Scientist: How can a small helical binder cover a site where aromatic and aliphatic side chains lie among charged ones? Our target is a DUF3828 domain-containing protein from Geobacteraceae.

Target: MPPRYLLLLATLVLYACTLSNPAADTERQVKSVIMRYNQLLADGYRSMNMNPLQEVATVEQATRLYHHMAALGEGKLRMDSALKGITFVKTEYPRPGEAVIQTRENWDFTHINIDTGKKFAEERGFIYEMRYQMKRDGSRWAITNVDTLSGTSTDTVIPWPEKKRPPPEPLYG

Starting minibinder: MTKEEALELLKEIKEEHPDKKELVEVFIKEFEKYKDREEAIEGLFAFVSLLYKDGKLDEEEYEVFVFFLIKMLKYAK

Predicted structure:
Amino acid sequence: MPPRYLLLLATLVLYACTLSNPAADTERQVKSVIMRYNQLLADGYRSMNMNPLQEVATVEQATRLYHHMAALGEGKLRMDSALKGITFVKTEYPRPGEAVIQTRENWDFTHINIDTGKKFAEERGFIYEMRYQMKRDGSRWAITNVDTLSGTSTDTVIPWPEKKRPPPEPLYG
Amino acid sequence: MTKEEALELLKEIKEEHPDKKELVEVFIKEFEKYKDREEAIEGLFAFVSLLYKDGKLDEEEYEVFVFFLIKMLKYAK
């Protein structure tokens, strides 16, 4: 076999190896899981069913979100939510099969009274700073924990409205 | 730590609404019974709902506390 063809074959093999990037594939997988988690979370609040979160999260994490949804139910509320934007701020891989991802997320929320169907509250432009902890289990990545680093609303609210104050009146006179 | 931040927000609400000071203090004391924020959110929804059902909160007071609780819940995801 002529040496030129061996060299050409070797360079073709090296070029083919550079087309596969396991680190970039892993990063795409991890981000895809976070996007799926947020979709399933929004669907779960809307439908009042968190069981589908286990597709991409541990039972422990899904149970935490079930309890949050159940707490709203104590107040006769359900939540509609919409992810308006997400930035992946930082990705870290401290060990094989582990990932730590920080995001900045923009969400809109509406709380609806379950009994009346009326809107109780609306909040637009809520900004999360989040940290996702993830582990690979076989061929799949799962979210094991989600930490809220900060939560900020553009609608800063004092709970009692000042404009609702009635005129002062004595009770007895 | 996040529990402490939520308590600080409640203390700010108390200062902004001195006419509701005693009621907000009852809420703060109930919140302080819980070790972490997630337990507090669940317990406080039940607490506020029970007070309203028993006629111990008017509709405005109930709505204000429910509004605070949904704000706190959004800090946990």

Colleague: It must cover nonpolar surface without stranding charges away from water. Here the binder's helix 3 meets a target helix, while helix 4 runs across several target aromatics. All structures and binding changes we discuss are computed predictions, not measurements.

Scientist: What does the first round, V24I/F45T, do?

Colleague: It ranks worse, and the binder cannot be placed reliably. Binder Phe45, in helix 3, originally rests on target Ala71 and Gly75, whereas Val24 in helix 2 has no lasting contact. Threonine may cover that patch poorly, but the edits aren't separated.

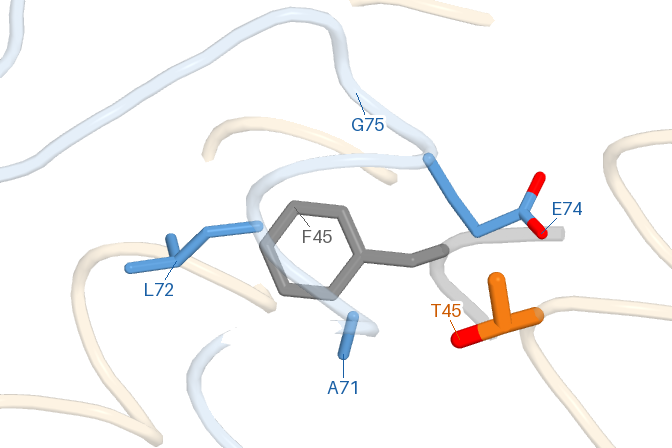
F45T, with the old side chain gray, the new one orange, and target Ala71, Leu72, Glu74 and Gly75 blue. Dashes in these pictures mark polar contacts in a single prediction; the text counts only contacts that most of the models share.

Scientist: And larger rings, with F45W/L73Y?

Colleague: Predicted affinity is lower. Binder Leu73, in helix 4, normally lies against target His68 and Leu72, on the helix that binder Phe45 also touches. Crowding is plausible, though the new complex is too uncertain to show it.

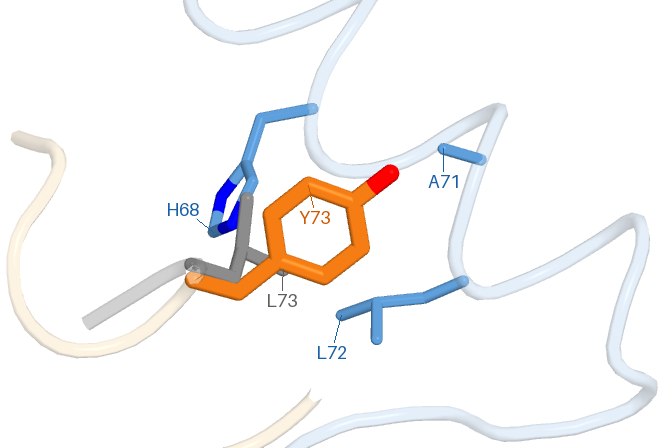
L73Y beside target His68, Ala71 and Leu72.

Scientist: What about K20R/V64I?

Colleague: The ranking hardly moves, so the start remains the working design. In helix 4, Ile64 keeps valine's contact with target Trp160 and adds Pro161. However, binder loop residue 20 leaves Trp160, and binder Lys71 loses its salt bridge to target Glu123. These changes may offset each other.

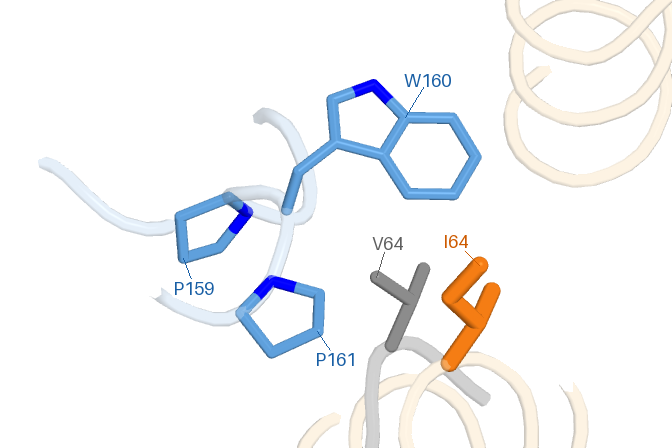
V64I with target Pro159, Trp160 and Pro161.

Scientist: How does E38S/K77E fare?

Colleague: The predicted effect is neutral, and neither edit is kept. The binder's terminal Lys77 had lain among target Leu41, Trp107, Tyr128 and Met130, pairing with Glu105 and hydrogen-bonding to Asn38 and Tyr132. Glutamate holds none of these. Ser38 in helix 3 also gives up a salt bridge to target Arg64. The binder shifts and its Ile70 reaches target Leu77, but that scarcely explains why the losses cost so little.

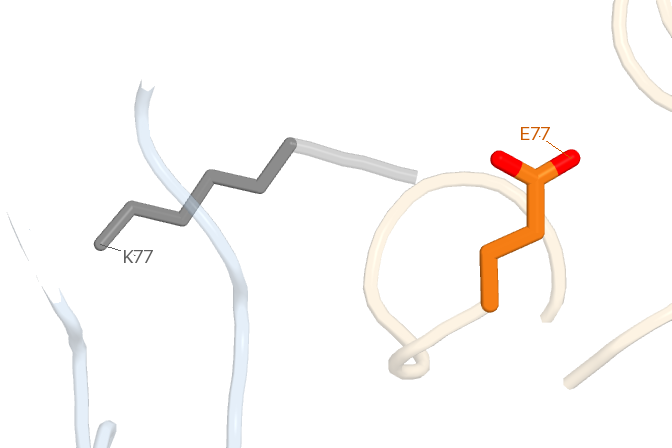
K77E, with the old binder laid onto the new pose and no target residue near enough to draw.

Scientist: What happens with F67N/A76D?

Colleague: The pair is predicted to boost binding and enters the working design. In the binder's tail, Asp76 replaces a loosely engaged alanine, forming a salt bridge with target Arg64 and a backbone hydrogen bond to His68. Binder Asn67 only brushes target Phe120 and Ala121, where phenylalanine had packed. The tail's gains may outweigh that loss, although neither edit is tested alone.

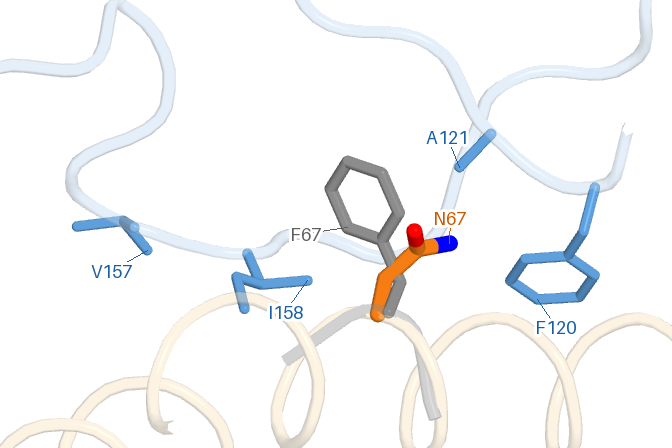
F67N near target Phe120, Ala121, Val157 and Ile158.

Scientist: And F45Y/Y62T/F65V/Y75L?

Colleague: Predicted affinity is far lower, with no dependable binding arrangement. Binder Tyr75 had touched target Phe126 and hydrogen-bonded to the Gly151 backbone, which a leucine side chain cannot do. Binder Tyr62 and Phe65 had only grazed the target, while Tyr45 brings a hydroxyl to a largely nonpolar patch. Any of these could contribute.

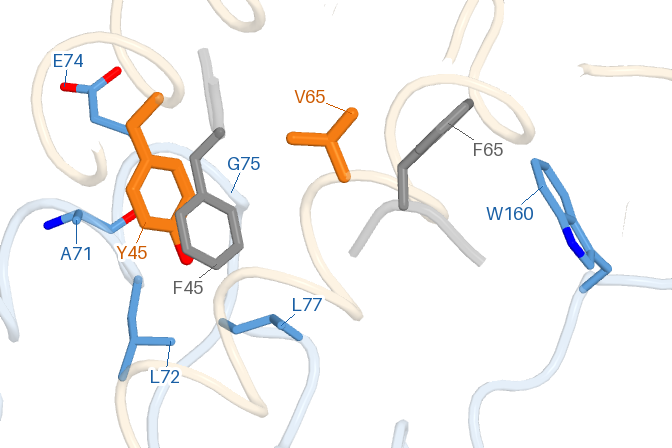
F45Y/F65V with target Ala71, Leu72, Glu74, Gly75, Leu77 and Trp160.

Scientist: Where does L9F/E63Q/F68Y/K71R land?

Colleague: It ranks worse. Binder Arg71 gains a salt bridge to target Glu123, and binder Tyr68 reaches target Trp160. Binder Gln63 stays on target Phe120, and position 9 remains outside the interface. Losses elsewhere may matter more: binder Ser49 and Tyr75 let go of target Glu74 and Phe126, respectively.

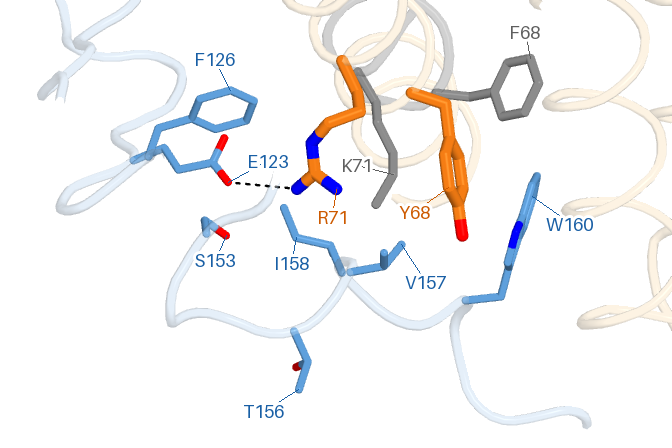
K71R/F68Y amid target residues including Glu123, Phe126 and Trp160.

Scientist: What follows from L9K/H17K/I70K/K71Q?

Colleague: The predicted effect is strongly negative, and the binder's placement becomes uncertain. Binder Ile70 had nestled against target Leu77, His111 and Phe120, and binder His17 against Trp160; the other two contributed little contact. Burying a lysine charge at 70 could be costly.

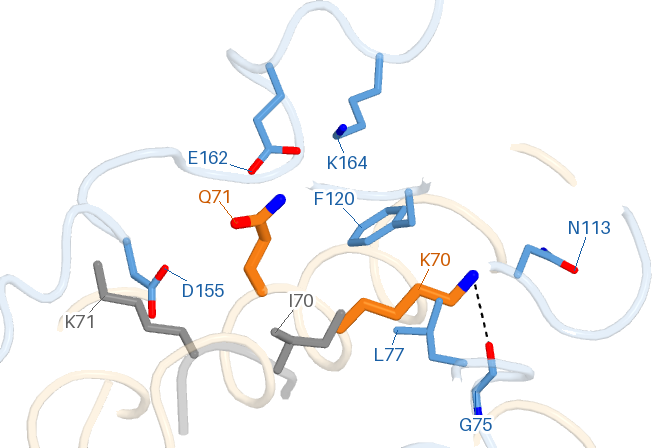
I70K/K71Q near target residues including Leu77, Phe120 and Asp155.

Scientist: How about A46M/S49M/E60M/K74N?

Colleague: This set ranks far worse and yields no trustworthy complex. Binder Lys74, in helix 4, had stretched along target Phe109 and Phe126 and paired with Glu123; asparagine is shorter and uncharged. The methionines replace binder residues touching target Glu74 and Pro161, so the cause is unresolved.

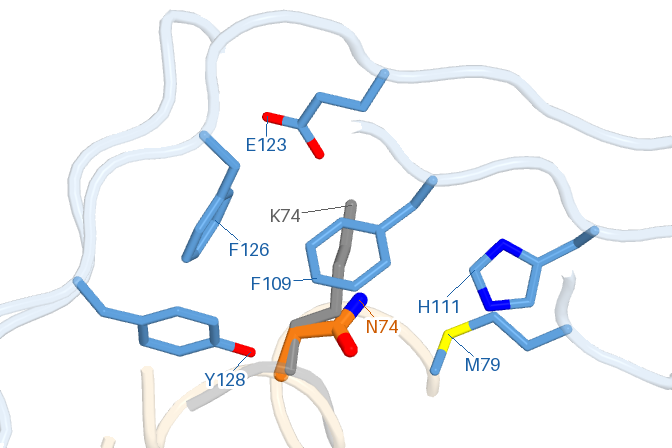
K74N laid onto the earlier design's pose, near target Phe109, Glu123 and Phe126.

Scientist: And H17F/E38N/N67L/K74F?

Colleague: It is predicted to diminish binding sharply. Binder Phe74 trades the Glu123 salt bridge for wider packing that includes target Met79 and His111. Binder Phe17 and Leu67 also add packing, while Asn38 stays marginal. Binder Asp76 loses its hydrogen bond to target His68, but the contacts don't readily explain so large a drop.

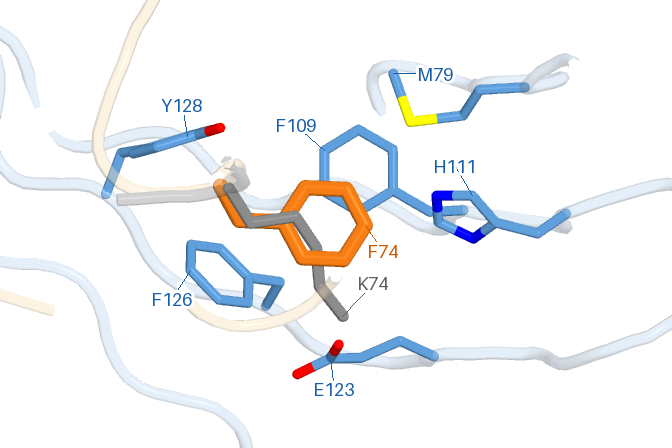
K74F among target Met79, Phe109, His111, Glu123, Phe126 and Tyr128.

Scientist: What does E60V/E61K/F65Y/F68N give?

Colleague: Much lower predicted affinity, without a reliable docked structure. Binder Glu60 and Glu61 had leaned on target Pro161 and Trp160, respectively. Binder Phe65 and Phe68 had little or no target contact, so replacing them might instead disturb the binder's own packing.

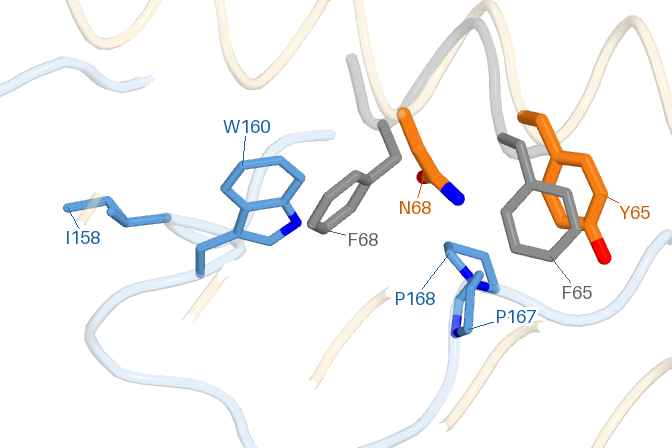
F68N/F65Y with target Ile158, Trp160, Pro167 and Pro168.

Scientist: What about K74L alone?

Colleague: The predicted effect is strongly positive, and the working design takes it. Leu74 gives up the salt bridge but packs against target Phe109, His111, Glu123 and Phe126, retaining the backbone hydrogen bond to Tyr128. This aromatic pocket probably suits a compact hydrocarbon, which sheds water more cheaply than lysine and needs less room than phenylalanine.

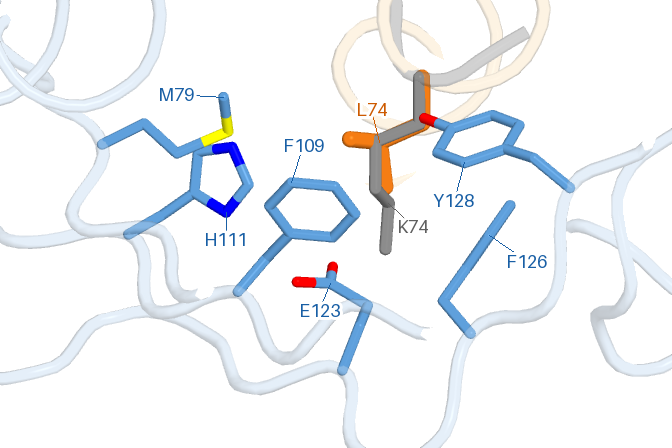
K74L among target Met79, Phe109, His111, Glu123, Phe126 and Tyr128.

Scientist: How does L23I/R37L/I70A/D76L compare?

Colleague: Predicted affinity is higher, so all four carry forward. Binder Ala70 keeps target His111 but releases Leu77 and Phe120. Binder Leu76 retains the backbone bond to target His68, while the salt bridge with target Arg64 passes to binder Glu38. Binder Ile23 just skims target Trp160, and position 37 makes no stable contact. The rearrangement may help, but no single edit earns the credit.

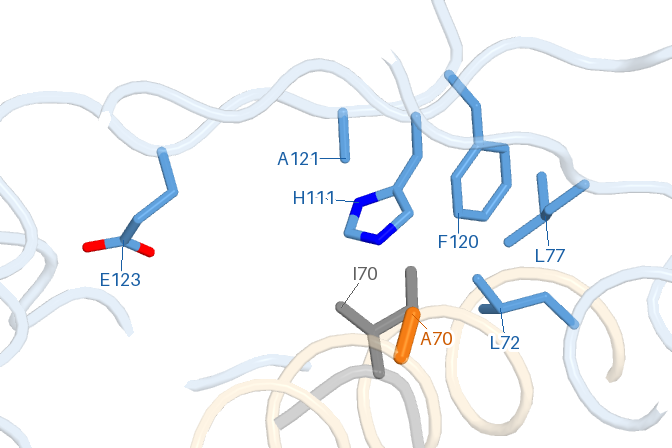
I70A near target residues including Leu77, His111 and Phe120.

Scientist: And V24A/F45I/F65W/K77Y?

Colleague: That round ranks far worse. Binder Tyr77 adds packing and a hydrogen bond to target Ser81, but loses lysine's links to target Asn38, Glu105 and Tyr132. Binder Ile45 leaves target Leu72 and Gly75. Target Trp160 loses binder residue 24 while keeping 65. Since an earlier variant tolerated losing Lys77, its missing bonds alone are an unlikely explanation.

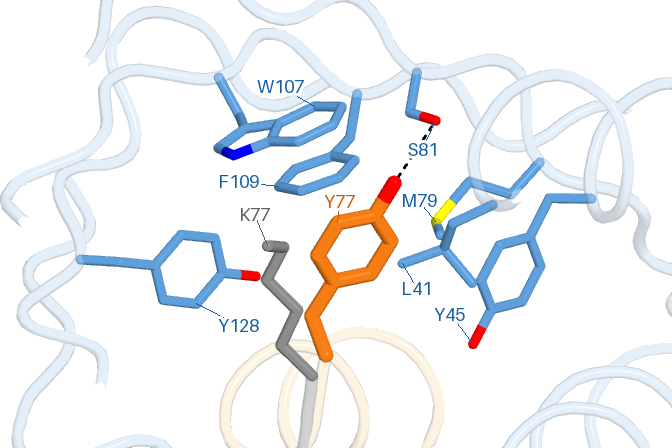
K77Y among target residues including Leu41, Ser81, Trp107 and Tyr128.

Scientist: What comes of H17M/F45L/V64T/L74K?

Colleague: The predicted effect is negative. Binder Lys74 recovers its salt bridge to target Glu123, but reverses an edit that helped by itself, making it a likely contributor. Binder Leu45 holds only target Ala71, while binder Met17 and Thr64 both stay on target Trp160.

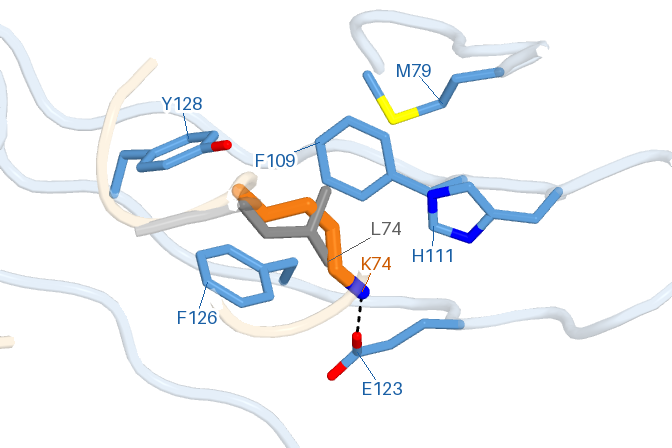
L74K among target Met79, Phe109, His111, Glu123, Phe126 and Tyr128.

Scientist: Which design is best overall?

Colleague: The one carrying L23I/R37L/F67N/I70A/K74L/A76L. It ranks far better than the start, with a confidently predicted interface.

Its sequence: MTKEEALELLKEIKEEHPDKKEIVEVFIKEFEKYKDLEEAIEGLFAFVSLLYKDGKLDEEEYEVFVNFLAKMLLYLK

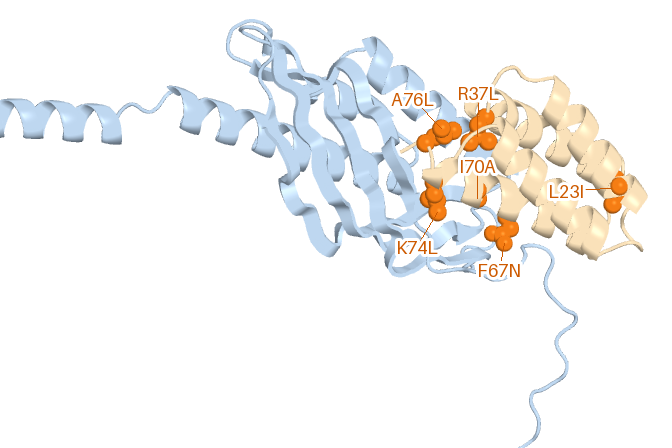
The final complex, with the target pale blue, the binder pale orange and side chains that differ from the start as orange spheres.

Scientist: So what does this target want from a binder?

Colleague: The predictions most clearly favor leucine at binder position 74, against target Phe109 and Phe126. They also favor keeping binder Phe45 over target Ala71, Leu72 and Gly75: every replacement ranks worse, though always alongside other edits. Binder Ile13, His17, Val24, Val64 and Phe65 supply rings and hydrocarbon around target Trp160, while smaller side chains suffice at 67 and 70.

The best design pairs binder Glu38 with target Arg64, binder Lys71 with target Glu123 and Asp155, and binder Lys77 with target Glu105, though none of these pairs is shown to be essential. The predictions argue against lysine at 74 and, less certainly, asparagine or phenylalanine there, lysine at 70, or removing several helix 4 aromatics together. An added salt bridge or a larger ring does not by itself mean higher predicted affinity.